The binder covers a mixed surface on its target, a nucleotidyltransferase domain from Bacillota. Much of it is one helix, whose aromatic and methionine side chains lie among acidic ones. Beside this helix, strands and loops offer further polar groups and a nonpolar patch.

Target sequence: MPDRIHNIIYQFSQQLKDIMESKLTKVIVYGSYARGDYNSSSDVDVMILVKMSDNEIKKIENQVYDLAFDIEMDTGVDISPIIKNEEQYEYWLDTLPFYKNIHEEGVIVNG

Starting design, a minibinder of 67 residues: PTEAEIQASVQEGTRIIEESLRAGIPFKDTRRILSAKVVSGIWSREAGRRTMRVLDKLKAAAADAAQ

The predicted pose of the binder on its target:
């Protein structure tokens, strides 16, 4: 993963901490940037793990999407965030290919 | 921009998202079309934010359905 991308996602993670404080547990880059097969049109796939229920996530998800968009406008880097409850993610790691792939290939930026 | 102008841009963006989904256009390509509207100045940044919320929610729902 290029240093510029890592630094931008780290910045994103720090701003997420300002919103969520201790409820934010991990920020994980996955997909092409984690594997190294990205190109100039690739977005940066980001998994955001939180100590929040689905209902709590829905109350704050717009702030997360807005933050990712504002960073895109400021830097030109497309951030594609997904927010998931950490216990749910950990429960399904061995079963769901999507979570298993993130666990195996993901790069933890904050957490 | 006025709230009416923002809403009109968001409705245009929602239509683009719906047409893109029907056409099988990947989420990343749809996102680039929407972002270009803001970068070029056709849409306000606020219109871009609200439109992107629509796309990101649909991407999350599609990821959940695929699992």
């Amino acid at each position: 993963m290029p240093d510029r991308i890592h630094n931008i996602i780290y910045q994103f993670s720090q701003q997420l901490k300002d919103i969520m404080e201790s409820k934010l547990t991990k920020v994980i880059v996955y997909g092409s940037y984690a594997r190294g097969d990205y190109n100039s049109s690739s977005d940066v796939d980001v998994m955001i793990l939180v100590k929040m229920s689905d209902n709590e996530i829905k109350k704050i998800e717009n702030q997360v999407y807005d933050l990712a968009f504002d960073i895109e406008m400021d830097t030109g880097v497309d951030i594609s965030p997904i927010i998931k409850n950490e216990e749910q993610y950990e429960y399904w790691l061995d079963t769901l290919p999507f979570y298993k792939n993130i666990h195996e290939e993901g790069v933890i930026v904050n957490g | 921009p006025t709230e009416a102008e923002i809403q009109a841009s968001v409705q245009e963006g929602t239509r683009i998202i719906e047409e893109s989904l029907r056409a099988g256009i990947p989420f990343k390509d749809t996102r680039r079309i929407l972002s270009a509207k803001v970068v070029s100045g056709i849409w306000s940044r606020e219109a871009g934010r609200r439109t992107m919320r629509v796309l990101d929610k649909l991407k999350a729902a599609a990821a959940d359905a695929a699992q």

All structures and outcomes described here are computed predictions, not laboratory measurements.

The binder meets the target mainly through its second and third helices. Helix 2 lies against target residues Ser41, Phe69, Glu72 and Met73. Helix 3 follows the target helix from Asp74 back to Glu61 and continues past the strands, bringing the binder's tail to target Leu96 and Phe98. Each mutant is made from the best design so far and compared with it.

## Lys57 to Ser

Changing Lys57 to Ser in binder helix 3 is expected to hurt. The lysine lies against target Glu61 and Tyr65 and forms a hydrogen bond with Asn62. Serine only grazes this surface, probably because it is too short, and binder Arg49 also loses its packing against target Asp70. Lys57 stays.

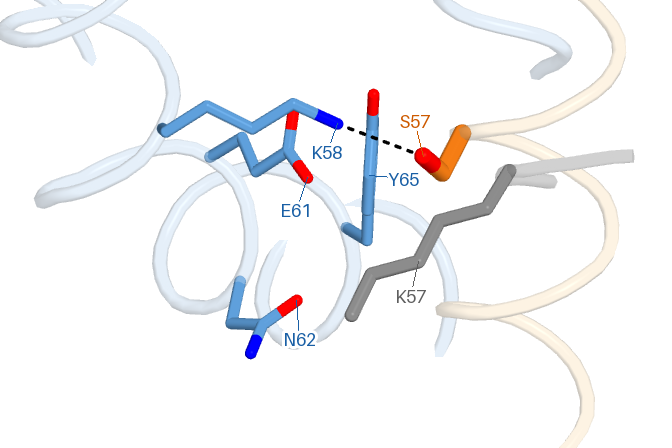
Lys57 to Ser, with the old side chain in gray, the new one in orange, and target Lys58, Glu61, Asn62 and Tyr65 in blue. The close-ups each come from a single predicted structure, whose polar contacts are dashed; the description keeps to bonds found in a majority of the models.

## Ala63 to Ile

With Ala63 to Ile, late in binder helix 3, the modelled interaction gets stronger. Alanine hardly reaches target Ile82, whereas isoleucine rests against both Ile82 and Phe98. The larger, branched side chain probably buries nonpolar surface that a methyl group leaves uncovered. This mutant becomes the best design so far.

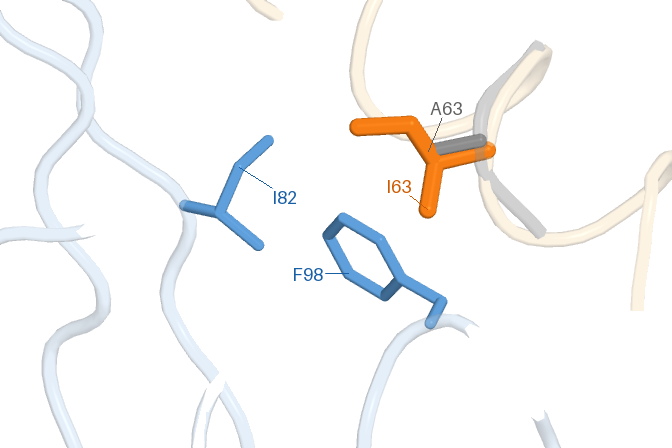
Ala63 to Ile beside target Ile82 and Phe98.

## Arg53 to Gln

The mutation Arg53 to Gln, in binder helix 3, leaves the modelled interaction about the same. Arginine packs against target Asn62 and forms a salt bridge with Asp66. Glutamine keeps the packing and makes hydrogen bonds to both residues, which appears to compensate for the lost charge pair. The mutation is not kept.

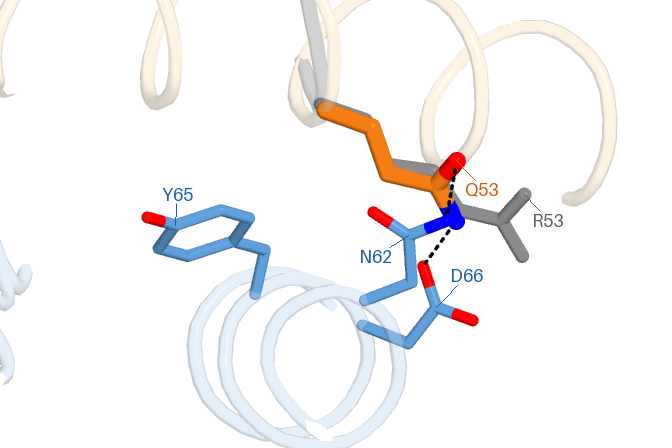
Arg53 to Gln with target Asn62, Tyr65 and Asp66.

## Arg53 to His

At the same binder position, Arg53 to His is inferior by the score. The ring touches target Asn62 and Tyr65, and a hydrogen bond to Asp66 replaces the salt bridge. Histidine is mostly uncharged and, unlike glutamine, makes no hydrogen bond to Asn62, so it may recover less of what arginine provides. Arg53 remains.

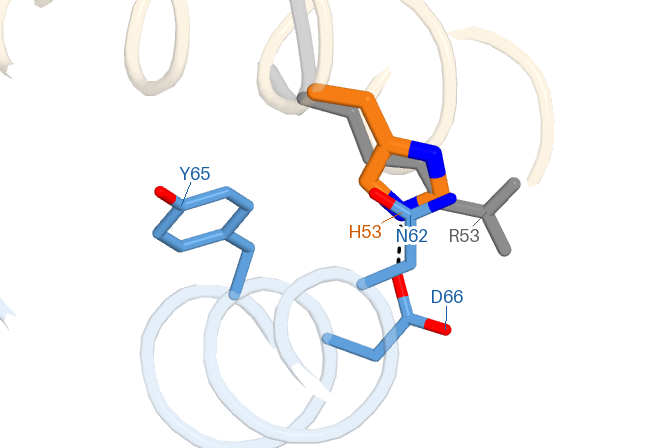
Arg53 to His with target Asn62, Tyr65 and Asp66.

## Val39 to Ile

In binder helix 2, Val39 to Ile is expected to make little difference. Both side chains sit against target Met73, and the extra carbon finds no new partner. Either branched nonpolar residue seems adequate here, and valine is retained.

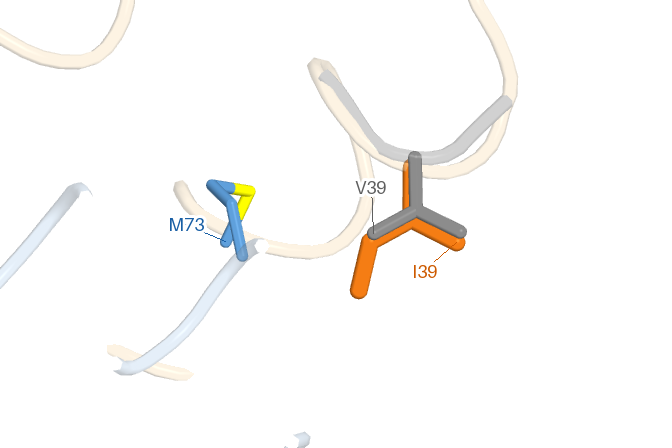
Val39 to Ile next to target Met73.

## Gly48 to Tyr

The modelled interaction gets much weaker with Gly48 to Tyr in binder helix 3. Glycine makes only glancing contact with target Phe69. The mutant cannot be placed reliably on the target, so its contacts cannot be read, but a plausible explanation is that the ring has no room between the helices. Gly48 stays.

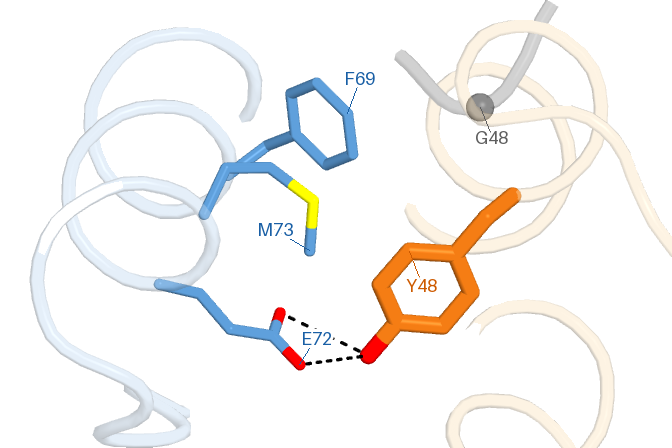
Gly48 to Tyr with target Phe69, Glu72 and Met73.

## Arg32 to Met

The mutant carrying Arg32 to Met, in binder helix 2, is roughly level by the score. Arginine leans on target Ser41, while methionine makes no lasting contact with the target. This suggests that the Ser41 contact contributes little. The best design so far is unchanged.

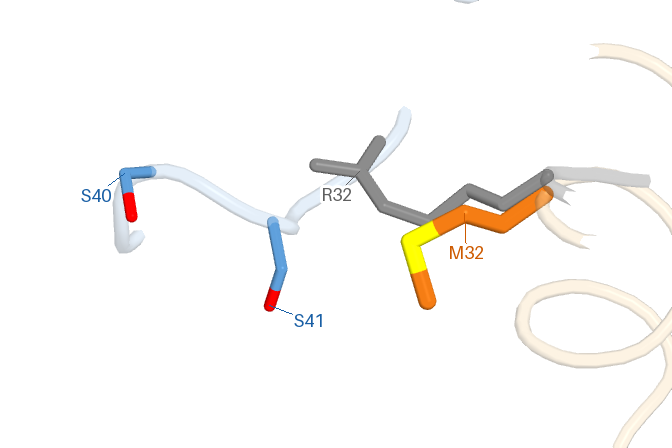
Arg32 to Met near target Ser40 and Ser41.

## Gly48 to Leu

Changing binder Gly48 to Leu is expected to hurt greatly. Leucine does pack against target Phe69, but binder Val38 loses its contacts with Phe69 and Met73, and binder Ser35 loses its hydrogen bond to target Glu72. The added bulk on helix 3 seems to wedge helix 2 away from the target. The mutation is discarded.

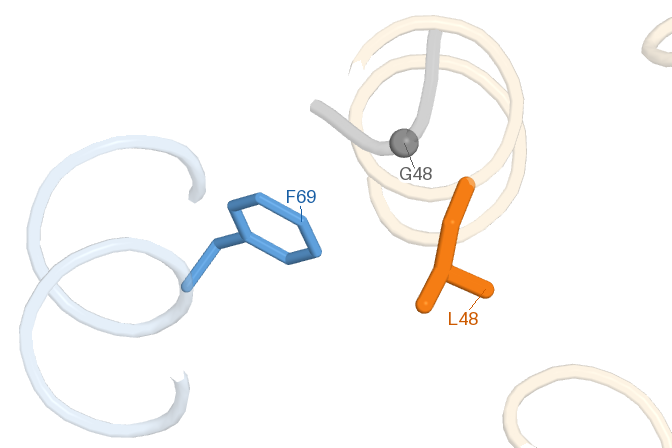
Gly48 to Leu beside target Phe69.

## Gly48 to Met

Gly48 to Met in the binder is also far inferior by the score. Methionine lies against target Phe69, as binder Arg45 now does, yet binder Ser35 and Val38 lose the same contacts as with leucine. Even a flexible side chain appears too large for this gap, so glycine is kept.

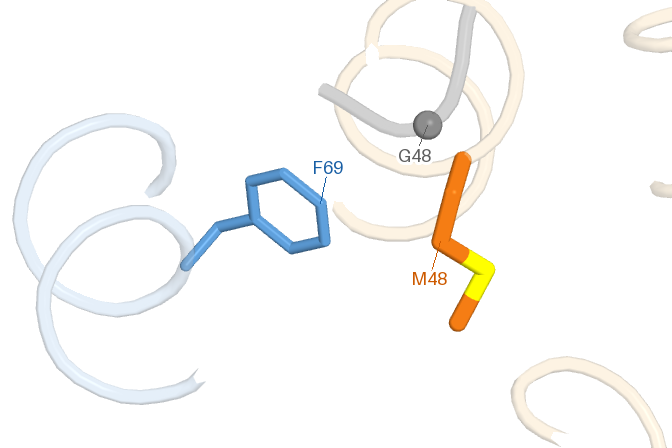
Gly48 to Met beside target Phe69.

## Lys57 to Ile

With Lys57 to Ile in binder helix 3, the modelled interaction gets weaker. Isoleucine preserves the contact with target Tyr65 but gives up the packing against Glu61 and the hydrogen bond to Asn62. Together with the serine mutant, this suggests that the position needs both reach and a polar tip. Lysine has both and remains.

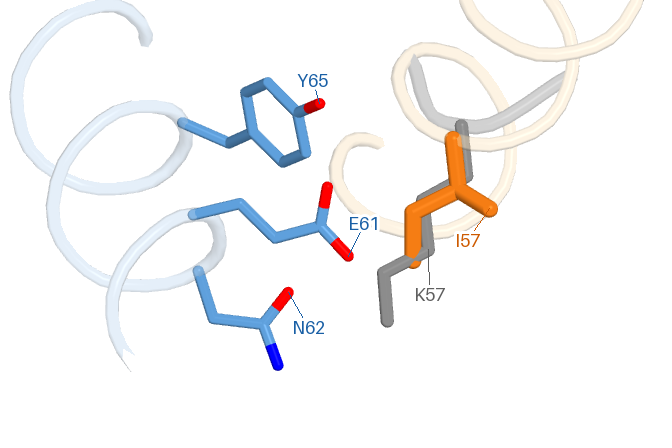
Lys57 to Ile with target Glu61, Asn62 and Tyr65.

## Val38 to Glu and Arg49 to Ala

Combining Val38 to Glu in binder helix 2 with Arg49 to Ala in helix 3 is expected to hurt severely. Valine covers target Phe69 and Met73, while arginine stretches across Asp66, Phe69 and Asp70, forming a salt bridge with the last. No dependable arrangement of the mutant complex emerges. Placing an acid against nonpolar groups and removing a positive charge from an acidic surface could each be costly, but their effects cannot be separated. Neither is kept.

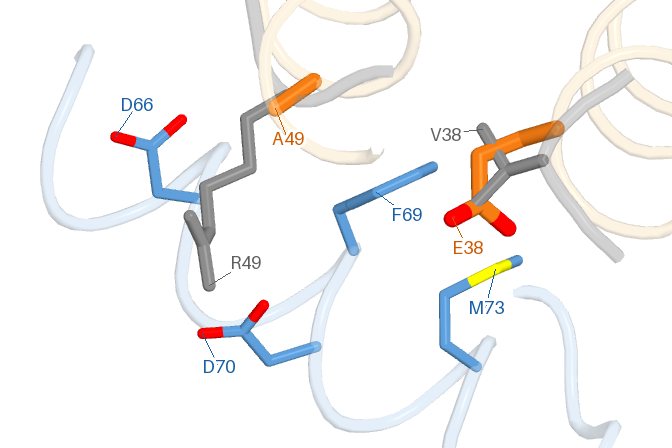
Val38 to Glu and Arg49 to Ala with target Asp66, Phe69, Asp70 and Met73.

## Arg53 to Asn

The modelled interaction becomes much weaker on changing binder Arg53 to Asn. Asparagine touches target Asn62 and Tyr65 and trades the Asp66 salt bridge for a hydrogen bond. It is one carbon shorter than the tolerated glutamine, so reach may matter. However, its contacts resemble those of histidine and do not explain the size of the loss. Arg53 stays.

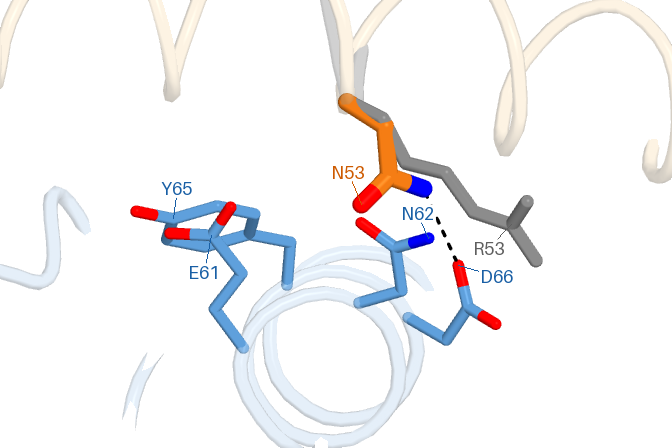
Arg53 to Asn with target Glu61, Asn62, Tyr65 and Asp66.

## Arg31 to His

Arg31 to His, in binder helix 2, is superior by the score. In the best design so far, arginine forms salt bridges with target Glu72 and Asp78 and rests against Asp78. Histidine packs against both and hydrogen-bonds to Glu72, while binder Lys59 loses its salt bridge to target Asp45. The compact ring may fit more comfortably, though the contacts alone do not account for the gain. His31 is carried forward with Ile63.

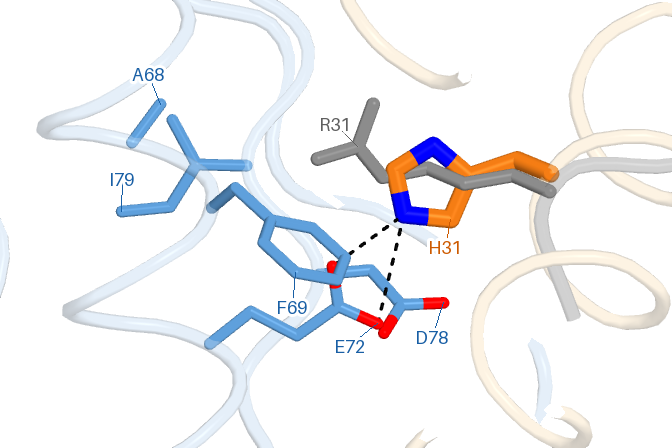
Arg31 to His with target Ala68, Phe69, Glu72, Asp78 and Ile79.

## Asp56 to Phe and Gln67 to Met

Together, Asp56 to Phe in binder helix 3 and Gln67 to Met at the binder's tail are expected to help. Phenylalanine keeps the aspartate's contact with target Tyr65 and extends to Pro81. Methionine keeps the glutamine's contacts with target Leu96 and Phe98 and adds Tyr99. Elsewhere, binder Lys59 regains its salt bridge to target Asp45, and binder His31 stops packing against target Glu72.

Both mutations replace a polar group with a nonpolar one beside aromatic and aliphatic residues, so either or both could supply the benefit. The double mutant becomes the best design so far.

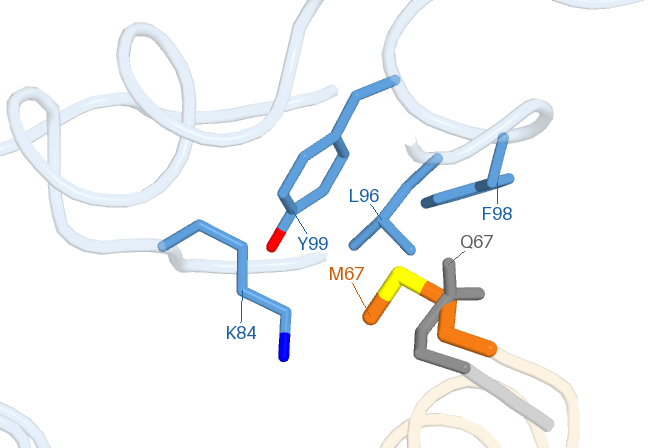
Gln67 to Met with target Lys84, Leu96, Phe98 and Tyr99.

## Ser35 to Lys and Phe56 to Asp

Pairing Ser35 to Lys in binder helix 2 with Phe56 to Asp in helix 3 makes the modelled interaction weaker. In place of serine's hydrogen bond to target Glu72, lysine lies along Glu72 and Met73, bonds to the Gly76 backbone and pairs with Asp78. The new aspartate still touches target Tyr65 and Pro81.

Although binder His31 regains packing against target Glu72, binder Val39, Lys59 and Met67 lose their respective links to target Met73, Asp45 and Phe98. These losses may outweigh the gains, but neither mutation can be blamed alone. Both are dropped.

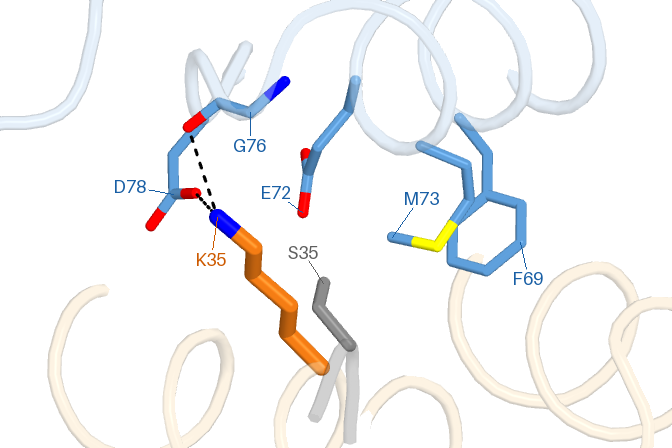
Ser35 to Lys with target Phe69, Glu72, Met73, Gly76 and Asp78.

## Ala60 to Gly

Little change is predicted for Ala60 to Gly in binder helix 3. Alanine only brushes target Tyr65 and Ile82, and glycine has no persistent contact. The methyl group apparently adds little to the interface, but removing it brings no advantage, so alanine stays.

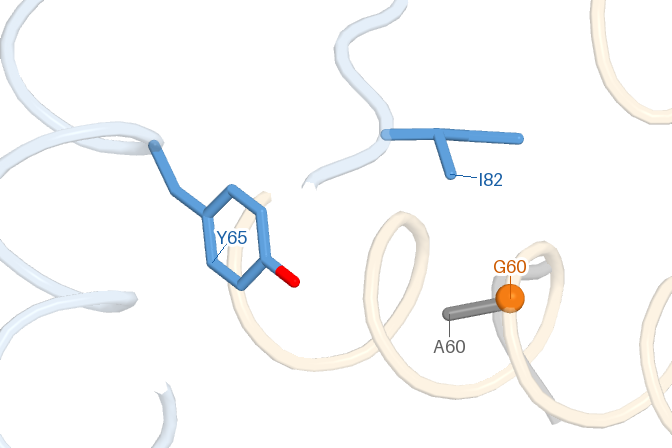
Ala60 to Gly near target Tyr65 and Ile82.

## Lys28 to Arg

Lys28 to Arg, in binder helix 2, is about equal by the score. Both side chains skim target Ser41 and Asp43 without engaging them firmly, as might be expected for an exchange of like charges at the rim of an interface. Lysine is retained.

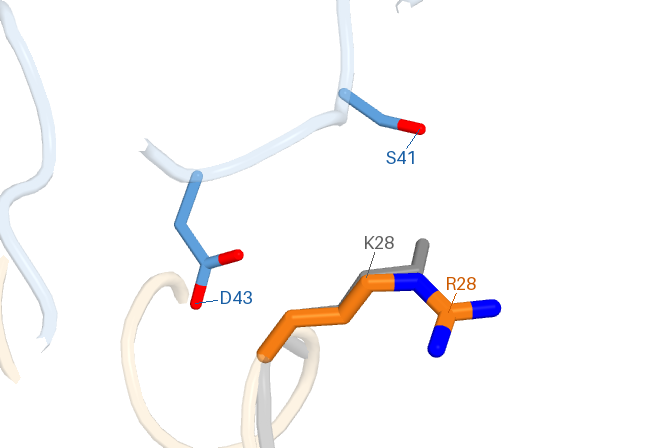
Lys28 to Arg near target Ser41 and Asp43.

## Phe56 to Arg and Met67 to Phe

The mutant with Phe56 to Arg in binder helix 3 and Met67 to Phe at the tail is inferior by the score. Both new residues keep their predecessors' packing partners, and arginine adds a hydrogen bond to the backbone of target Ile79. Binder His31 also gains packing against target Glu72 and a hydrogen bond to Asp78.

However, binder Arg53 and Lys57 no longer rest on target Tyr65, and binder Lys59 loses its salt bridge to target Asp45. Helix 3 may sit less well as a result of either mutation or both. Neither is kept.

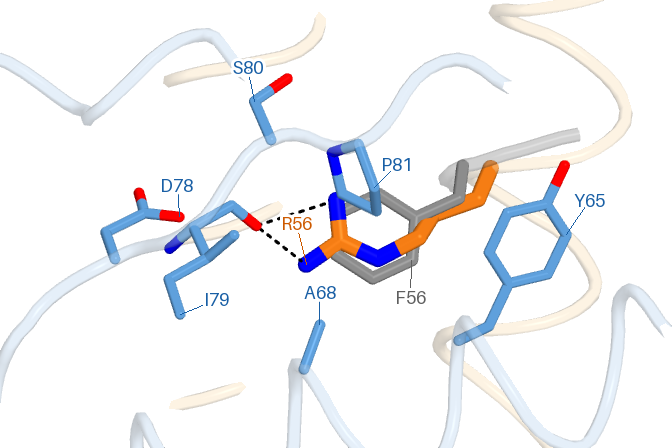
Phe56 to Arg with target Tyr65, Ala68, Asp78, Ile79, Ser80 and Pro81.

## The final design and what the target wants

The best design overall carries Arg31 to His, Asp56 to Phe, Ala63 to Ile and Gln67 to Met. It is far superior to the starting design by the score, and its interface is predicted with confidence.

Final sequence: PTEAEIQASVQEGTRIIEESLRAGIPFKDTHRILSAKVVSGIWSREAGRRTMRVLFKLKAAAIDAAM

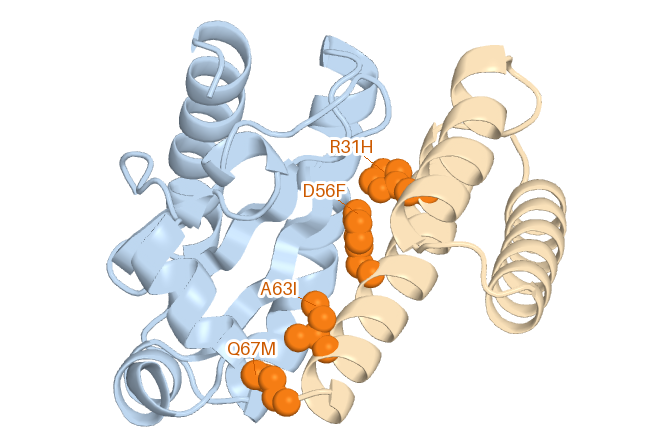
The final complex, with the target in pale blue, the binder in pale orange and the side chains that differ from the start as orange spheres.

The predictions favor nonpolar cover for the target's exposed hydrophobic groups. Binder Val38, Val39 and Met52 cover the patch formed by target Phe69 and Met73, and binder Ile63 reaches target Ile82 and Phe98. Binder Phe56 and Met67, favored as a pair, extend the cover to target Pro81 and Tyr99.

Around this packing, the favored design meets the target's acidic helix with long polar side chains: binder Arg45, Arg49, Lys57 and Arg53, for which glutamine can substitute. Binder position 31 does better with histidine than arginine and joins Ser35 in hydrogen bonding to target Glu72. Binder Lys59 and Asp64 pair with target Asp45 and Lys84, respectively.

Binder positions 28, 32, 39 and 60 tolerate the mutations tried. The predictions argue against histidine or asparagine at 53, serine or isoleucine at 57, and an acid at 38 combined with the loss of Arg49. They strongly disfavor bulk at binder position 48, where glycine seems to let the neighboring residues reach the target.